The starting design is a 124-residue nanobody set against the N-terminal domain of a resolvase from Anaerobium acetethylicum, with CDR3 making most of the contacts. Every structure here comes from a model, and the effects on binding are predicted from those modelled interfaces, not measured.

Target sequence: MEEHVRICIYVRSNDRSSKLDTRLEELLEFAKQHSLKVTKCIVEIDEAGDISREGIKQLLRGLCDGEYEMILITSIDTITKCGKEIHSFLETVERYGKSLYSVGDGKKLTINSYSIS

Starting design, numbered sequentially and not by an antibody scheme: QVQLQESGGGLVQAGGSLRLSCAASEHLSSKRVLGWFRQAPGKEREFVAAILWKDGSAYYADSVKGRFTISRDNAKRTQYLQMSSLKPEDTAVYYCAARLSDEDIDNPGLYPYWGQGTQVTVSS

Predicted complex (target, then binder):
């Protein structure tokens, strides 16, 4: 059925494994169940430690350009495990007026979600 | 993850025929869609054809309907694009692509997996 929120699905793995397709299928099914309009799918094989990588550049470019309004991921570890980078990434998403949803956490992720002392 | 390898490109005279192949590196689930896109110099990548792995349903861009036929061979994990009545405007790099759903089948943004491309050149 028609859905209103346009999203990009982003999936990453350290290696070329069948887990990428499983994660992609899970996110596609989530989008269908919640009437989300998938407008882009990005799959990246790379380490999680450098948010300047090509997949992230592509993801943020499409978000900035309005190709989608929300990024759908399994967890923030998909983006990075580095707390400083998490904060920077979330700042950028919020600066664009867009959102990031984690299926594993069941919620939108915001800067306040990752305030760590 | 699926890896895609195109083959069969080359030089052919207008009116000629060529068959492109795209082999997949691993098992293709029933939800898989395989497609062909092409990009001519100075142009955007454009949809050519797609096939649903589930039942072999085929979709074509208007510019190639009646001239190109897409097909699959499950046992070889390979799709084929049979191109006939080729025109100089069919000259492009042809890319094999793959995705897991069939919504908006002509949108390249929904295909996360791509091959390296194979050149097709049609001389007049």
């Amino acid at each position: 059925m028609e859905e209103h929120v346009r999203i990009c699905i982003y999936v990453r793995s350290n290696d070329r494994s069948s887990k990428l397709d499983t994660r992609l299928e899970e996110l596609l099914e989530f989008a269908k169940q919640h009437s989300l309009k998938v407008t882009k799918c990005i799959v990246e094989i790379d380490e999680a430690g450098d948010i300047s990588r090509e997949g992230i550049k592509q993801l943020l470019r499409g978000l900035c350009d309005g190709e989608y309004e929300m990024i759908l991921i399994t967890s923030i570890d998909t983006i990075t495990k580095c707390g400083k980078e998490i904060h920077s990434f979330l700042e950028t998403v919020e600066r664009y007026g867009k959102s990031l949803y984690s299926v594993g956490d069941g919620k939108k992720l915001t800067i306040n979600s990752y305030s760590i002392s | 993850q699926v890896q895609l390898q195109e083959s069969g490109g080359g030089l052919v005279q207008a009116g000629g025929s060529l068959r492109l192949s795209c082999a997949a590196s691993e098992h293709l689930s029933s939800k898989r869609v395989l497609g062909w896109f092409r990009q001519a110099p100075g142009k955007e990548r454009e949809f050519v054809a797609a096939i649903l792995w589930k039942d072999g349903s085929a979709y074509y861009a208007d510019s190639v309907k009646g001239r190109f036929t897409i097909s699959r061979d499950n046992a070889k994990r390979t799709q084929y694009l049979q191109m006939s009545s080729l025109k100089p405007e069919d000259t492009a790099v042809y890319y094999c692509a793959a995705r897991l759903s069939d919504e908006d089948i002509d949108n390249p943004g929904l295909y996360p997996y791509w091959g390296q491309g194979t050149q097709v050149t049609v001389s007049s």

The binder spans a target helix and a neighbouring strand. On the helix, binder L100 rests against D21, L24 and E25, while binder R32 forms a salt bridge with D21 and binder Y113 hydrogen-bonds to it. Along the strand, binder G109 makes a backbone hydrogen bond with C41, flanked by binder L110 on V38, T39 and K40 and binder P112 on C41 and V43. Binder D104 pairs with target K37, and the binder's N terminus lies against target R16 and I45. Each variant edits the binder and is compared with the reference, the best design up to that point.

L110M replaces the CDR3 leucine that lies against target V38, T39 and K40. On this prediction, the edit would weaken binding. Methionine keeps V38 and T39 but trades K40 for C41. Its thinner, more flexible side chain probably fits this surface less snugly.

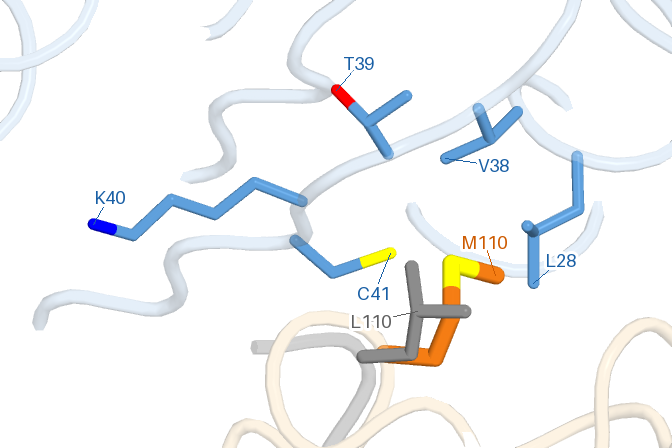
L110M beside target V38, T39, K40 and C41, with the old side chain gray, the new one orange and target residues blue. These views use one predicted model apiece and draw its polar contacts as dashes; the text follows the consensus of the predictions, so the two can differ.

D104H changes the CDR3 aspartate that forms a salt bridge with target K37. With it in place, the binder appears to fall far below the reference in predicted binding. The model finds no reliable pose, so there are no new contacts to read. Histidine is mostly uncharged at neutral pH, which would leave the lysine without its partner.

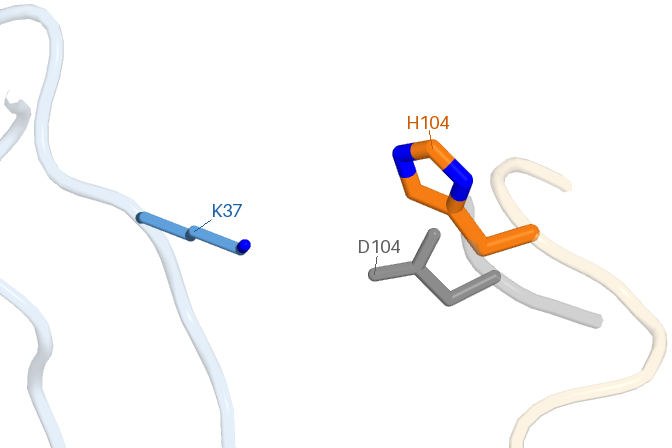
D104H shown with target K37.

S101I, G109F and P112W come together in CDR3, where S101 grazes target L28, G109 bonds to the backbone of C41, and P112 sits on C41 and V43. Following these edits, the complex is predicted to be much less stable, and its geometry is uncertain. All three add bulk, so crowding is plausible, but no single edit can be blamed.

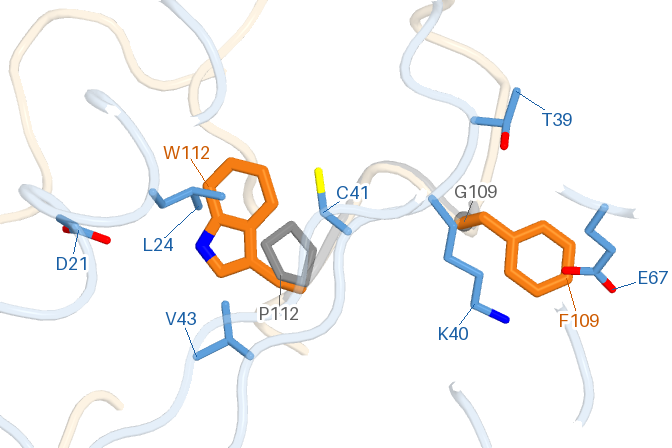
P112W and G109F laid onto the reference pose, near target K40, C41 and V43.

L100S puts a small polar residue in place of the leucine on target D21, L24 and E25. Applied to this binder, it is predicted to be very detrimental to binding. No dependable pose emerges. Serine probably offers too little nonpolar surface to cover L24 and the carbon stems of the acidic residues around it.

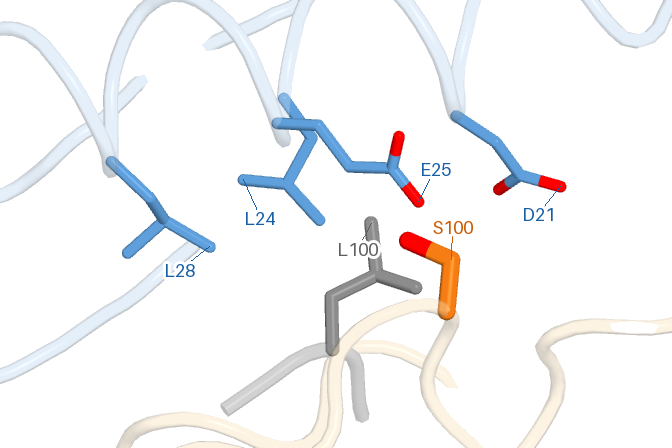
L100S against target D21, L24, E25 and L28.

N107L alters a CDR3 asparagine that only brushes target T39. This variant is expected to lose much of its affinity, and the model cannot place it with confidence. So slight a contact does not explain the drop. Asparagine often supports turns through hydrogen bonds or unusual backbone angles, and it may be shaping the loop here.

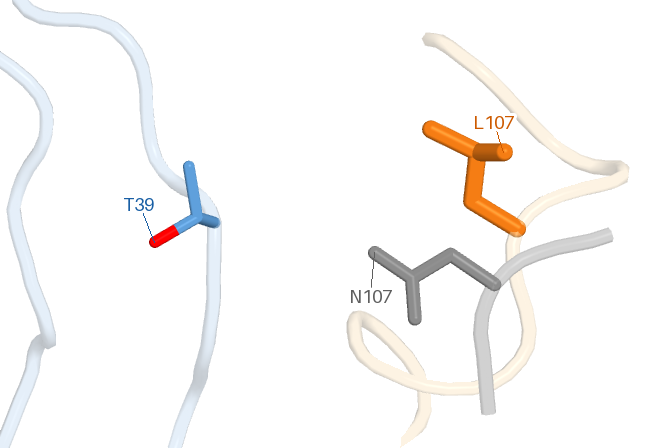
N107L next to target T39.

L100K brings a positive charge to the position where leucine meets target D21, L24 and E25. On this prediction, binding would be far weaker. The pose is unresolved despite the acidic partners nearby. Taken with serine, this suggests that the position needs nonpolar packing more than a complementary charge.

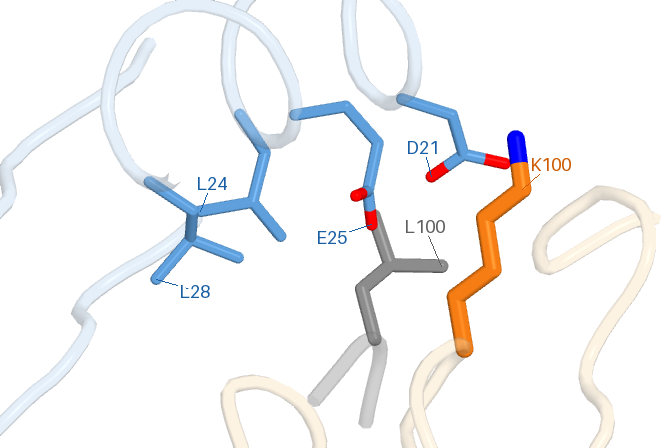
L100K facing target D21, L24, E25 and L28.

The next variant combines R32Y and L34M in CDR1 with G109D. In the reference, R32 has its salt bridge to target D21, L34 has no consistent target contact, and G109 bonds to the C41 backbone. With these edits, the binder appears to underperform the reference in modelled binding. Y32 reaches D21 with only a hydrogen bond, and M34 stays off the interface. D109 keeps the backbone bond and leans on target K40, but also comes close to the like-charged target E67. Either the lost salt bridge or that repulsion could contribute.

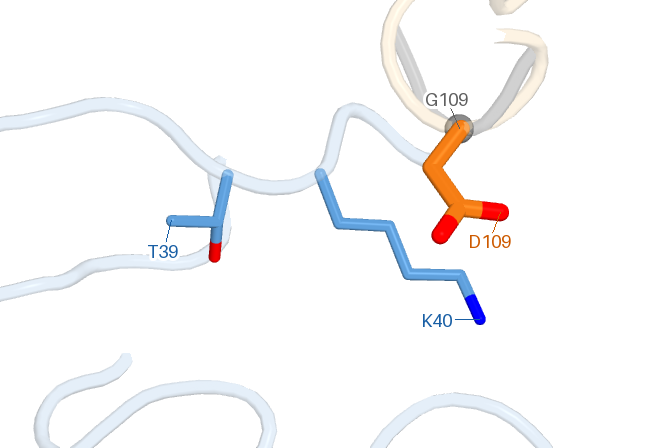
G109D near target T39 and K40.

R32N and L110I change the arginine paired with target D21 and the leucine on target V38, T39 and K40. Following both edits, the computed complex is much less stable, with no trustworthy pose. Asparagine is short and neutral, and isoleucine branches closer to the backbone than leucine does. Either could disturb its contact, and this variant cannot separate them.

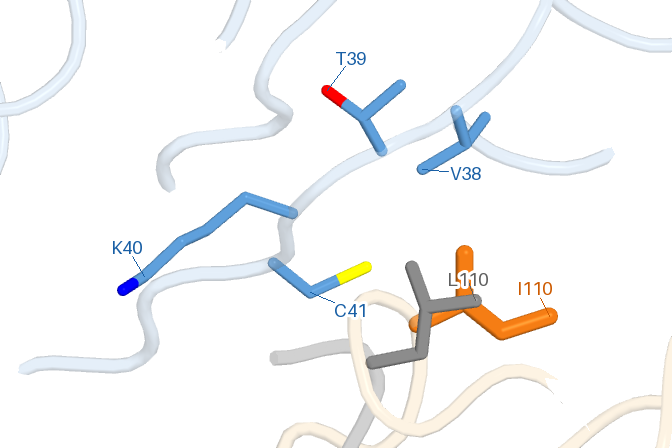
L110I with target V38, T39, K40 and C41.

G109V adds a branched side chain to the residue whose backbone bonds to target C41. Applied alone, it is predicted to harm binding severely. The model settles on no clear arrangement. Since aspartate at this position kept the backbone bond, there is room for some side chains. Valine's branching right beside the backbone, or its nonpolar character, is the likelier trouble.

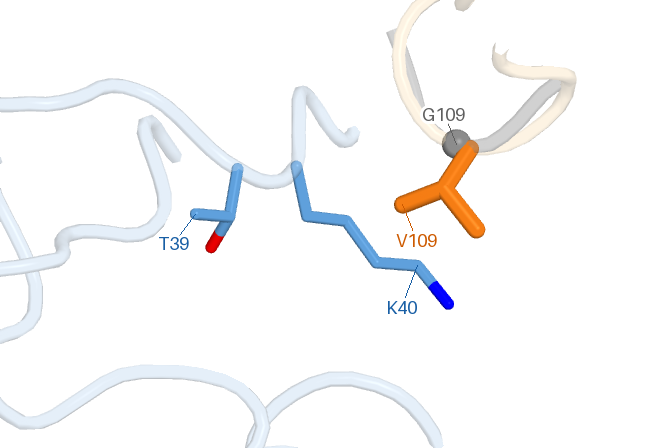
G109V superimposed on the reference pose, beside target T39 and K40.

R32K, D104H and G109R alter the binder's partners for target D21, K37 and C41, respectively. The variant is expected to lose a great deal of affinity, and its placement is unreliable. D104H gave a similar prediction alone, so little can be concluded about the other two, although arginine at 109 might be repelled by target K40.

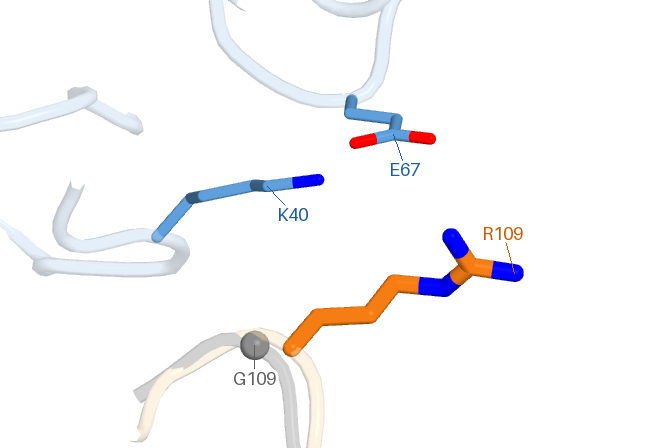
G109R laid onto the reference pose, with target K40 and E67.

L28Y, L100V and D104E are made together. The binder's own L28, in CDR1, has no lasting target contact, while L100 covers target D21, L24 and E25 and D104 pairs with target K37. On this prediction, the combination would strengthen binding, and it becomes the reference.

Y28 also stays clear of the target, and E104 preserves the salt bridge. V100 keeps D21 and E25 and touches target L28 instead of L24. Meanwhile binder S29 joins the interface, resting on D21 and hydrogen-bonding to it through the backbone, as well as bonding to E25. The smaller valine may let CDR1 approach the helix, though none of the edits is isolated.

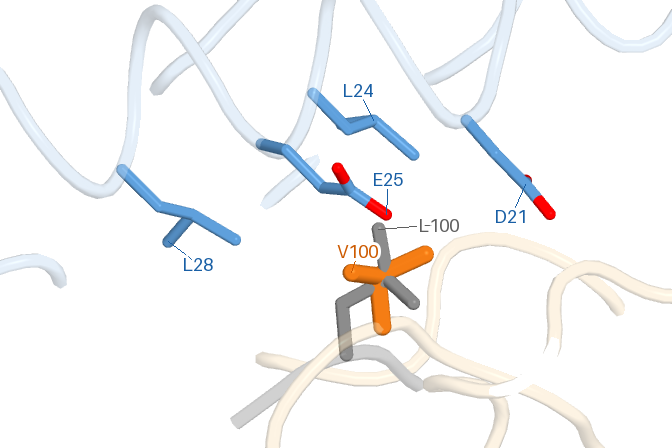
L100V among target D21, L24, E25 and L28.

L110F places an aromatic ring where leucine contacts target V38, T39 and K40. With phenylalanine in place, the binder appears to trail the reference by a wide margin in predicted binding. No convincing pose is found. Methionine and phenylalanine are both hydrophobic, so this spot seems to select for shape, and the rigid ring may be too broad.

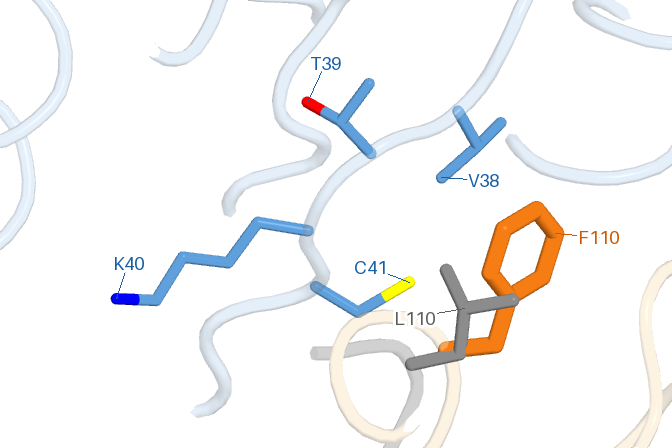
L110F alongside target V38, T39, K40 and C41.

R32Y, V100L and G109N change the arginine paired with target D21, the valine on target D21, E25 and L28, and the glycine bonded to target C41. Following these edits, the complex is predicted to be less stable. Y32 again makes a hydrogen bond in place of the salt bridge, and L100 shifts back to L24. N109 keeps the backbone bond and touches K40. Binder Q1 picks up target L20, but binder S29 loses its hold on D21 and E25. That fits the idea that valine leaves room for CDR1, though the tyrosine could also be responsible.

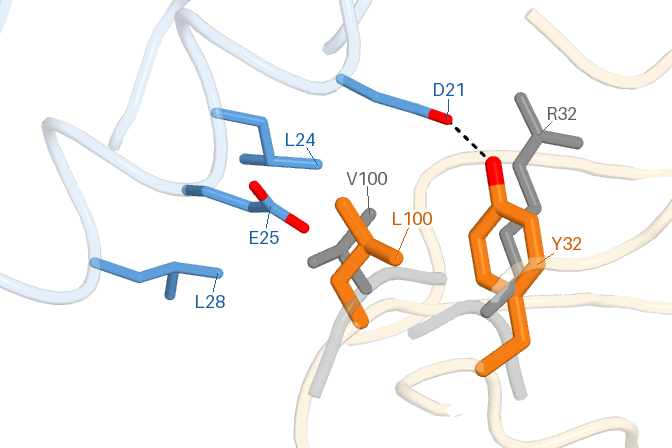
V100L and R32Y by target D21, L24, E25 and L28.

S101G removes a CDR3 side chain that just skims target L28. Applied to this binder, it is predicted to benefit binding, and it is carried forward. G101 makes no persistent contact itself, but binder S29 gains a further hydrogen bond to target D21. The effect is probably indirect, with glycine's backbone freedom letting the loops settle against the helix.

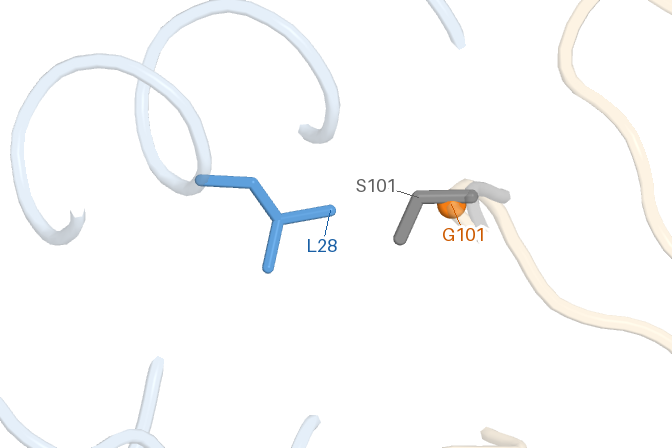
S101G near target L28.

S29R, P112R and Y113H replace the CDR1 serine bonded to target D21, the proline now on target C41, I42 and V43, and the tyrosine on V43. The variant is expected to bind far more weakly, and no firm pose is obtained. The edits put long charged side chains at two close contacts and shrink an aromatic one. Any of these could be costly.

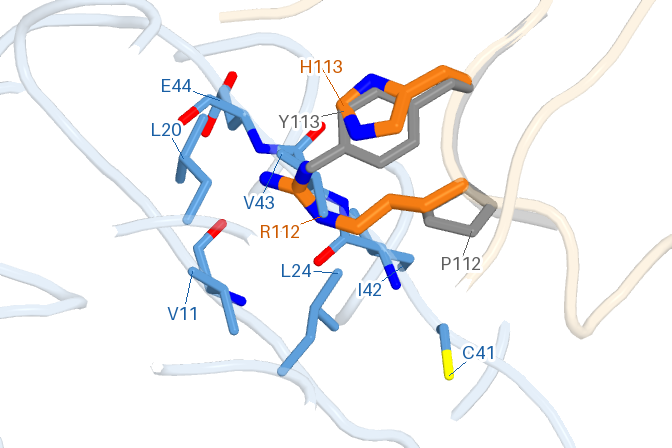
P112R and Y113H overlaid on the reference pose, with target L20, L24, C41, I42 and V43.

L52R and G109D pair a CDR2 position that has no regular target contact with the glycine bonded to target C41. On this prediction, binding would be about the same, so the reference stays. R52 remains off the interface. D109 keeps the backbone bond and rests on target K40 without forming a salt bridge, while binder S29 loses its extra bond to D21. The gain and loss may offset each other.

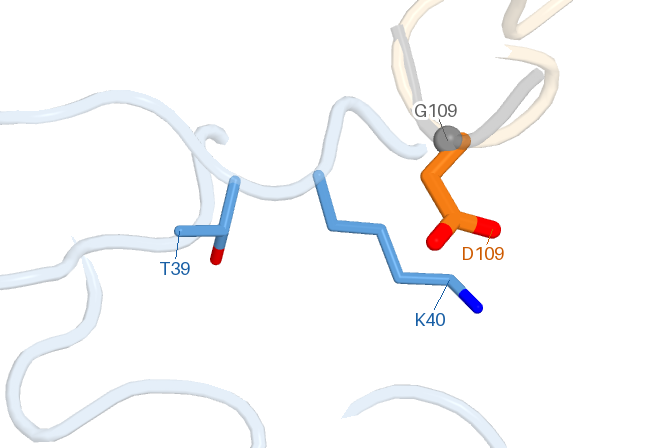
G109D shown with target T39 and K40.

L34M and G109D edit the CDR1 leucine that makes no sustained target contact and, again, the glycine bonded to target C41. With both in place, the binder appears to outbind the reference in the model, and both are kept. M34 stays away from the target, and S29 again loses its extra bond. This time, however, D109 adds a salt bridge with target K40 to its packing and backbone bond.

That charge pair is a plausible source of the gain, but G109D is never tested alone, and M34 may help from within the fold. The same two edits fared worse alongside R32Y, which casts suspicion on the tyrosine, although the background also differed.

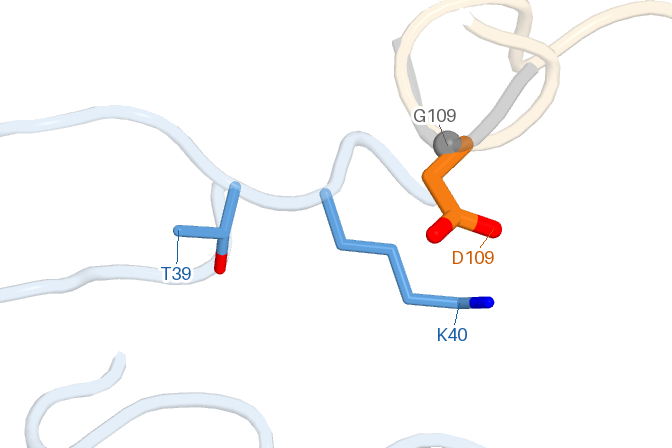
G109D next to target T39 and K40.

This variant is the best overall. It carries L28Y, L34M, L100V, S101G, D104E and G109D, has a confidently modelled interface, and is predicted to bind far better than the starting design.

Final design: QVQLQESGGGLVQAGGSLRLSCAASEHYSSKRVMGWFRQAPGKEREFVAAILWKDGSAYYADSVKGRFTISRDNAKRTQYLQMSSLKPEDTAVYYCAARVGDEEIDNPDLYPYWGQGTQVTVSS

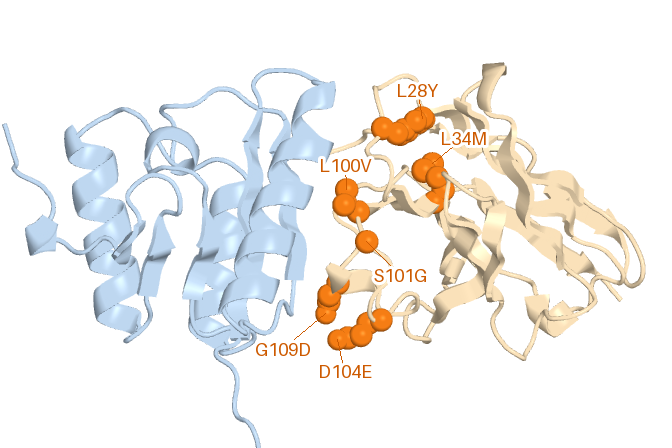
The final complex, with the target pale blue, the binder pale orange and the side chains that differ from the start as orange spheres.

On the target helix, the predictions favor a compact nonpolar contact surrounded by polar partners. Binder V100 covers D21, L24, E25 and L28 in the final model, with glycine preferred to serine beside it at 101. The helix's acidic residues are met by binder R32 and K31, in salt bridges with D21 and E25 respectively, and by hydrogen bonds from binder S29. Binder Y113 bonds to D21 and covers L20, L24 and V43, linking helix and strand.

Along the strand and the loop before it, the predictions favor keeping the backbone bond from binder position 109 to target C41, with acidic side chains at 104 and 109 facing target K37 and K40. Leucine suits 110, proline at 112 covers target C41, I42 and V43, and N107 is worth keeping despite its slight contact.

The edits to avoid, on these predictions, are serine or lysine at 100, histidine at 104, leucine at 107, valine at 109, and methionine or phenylalanine at 110. Replacing R32 or P112 also looks unfavorable, though that evidence comes only from combined edits.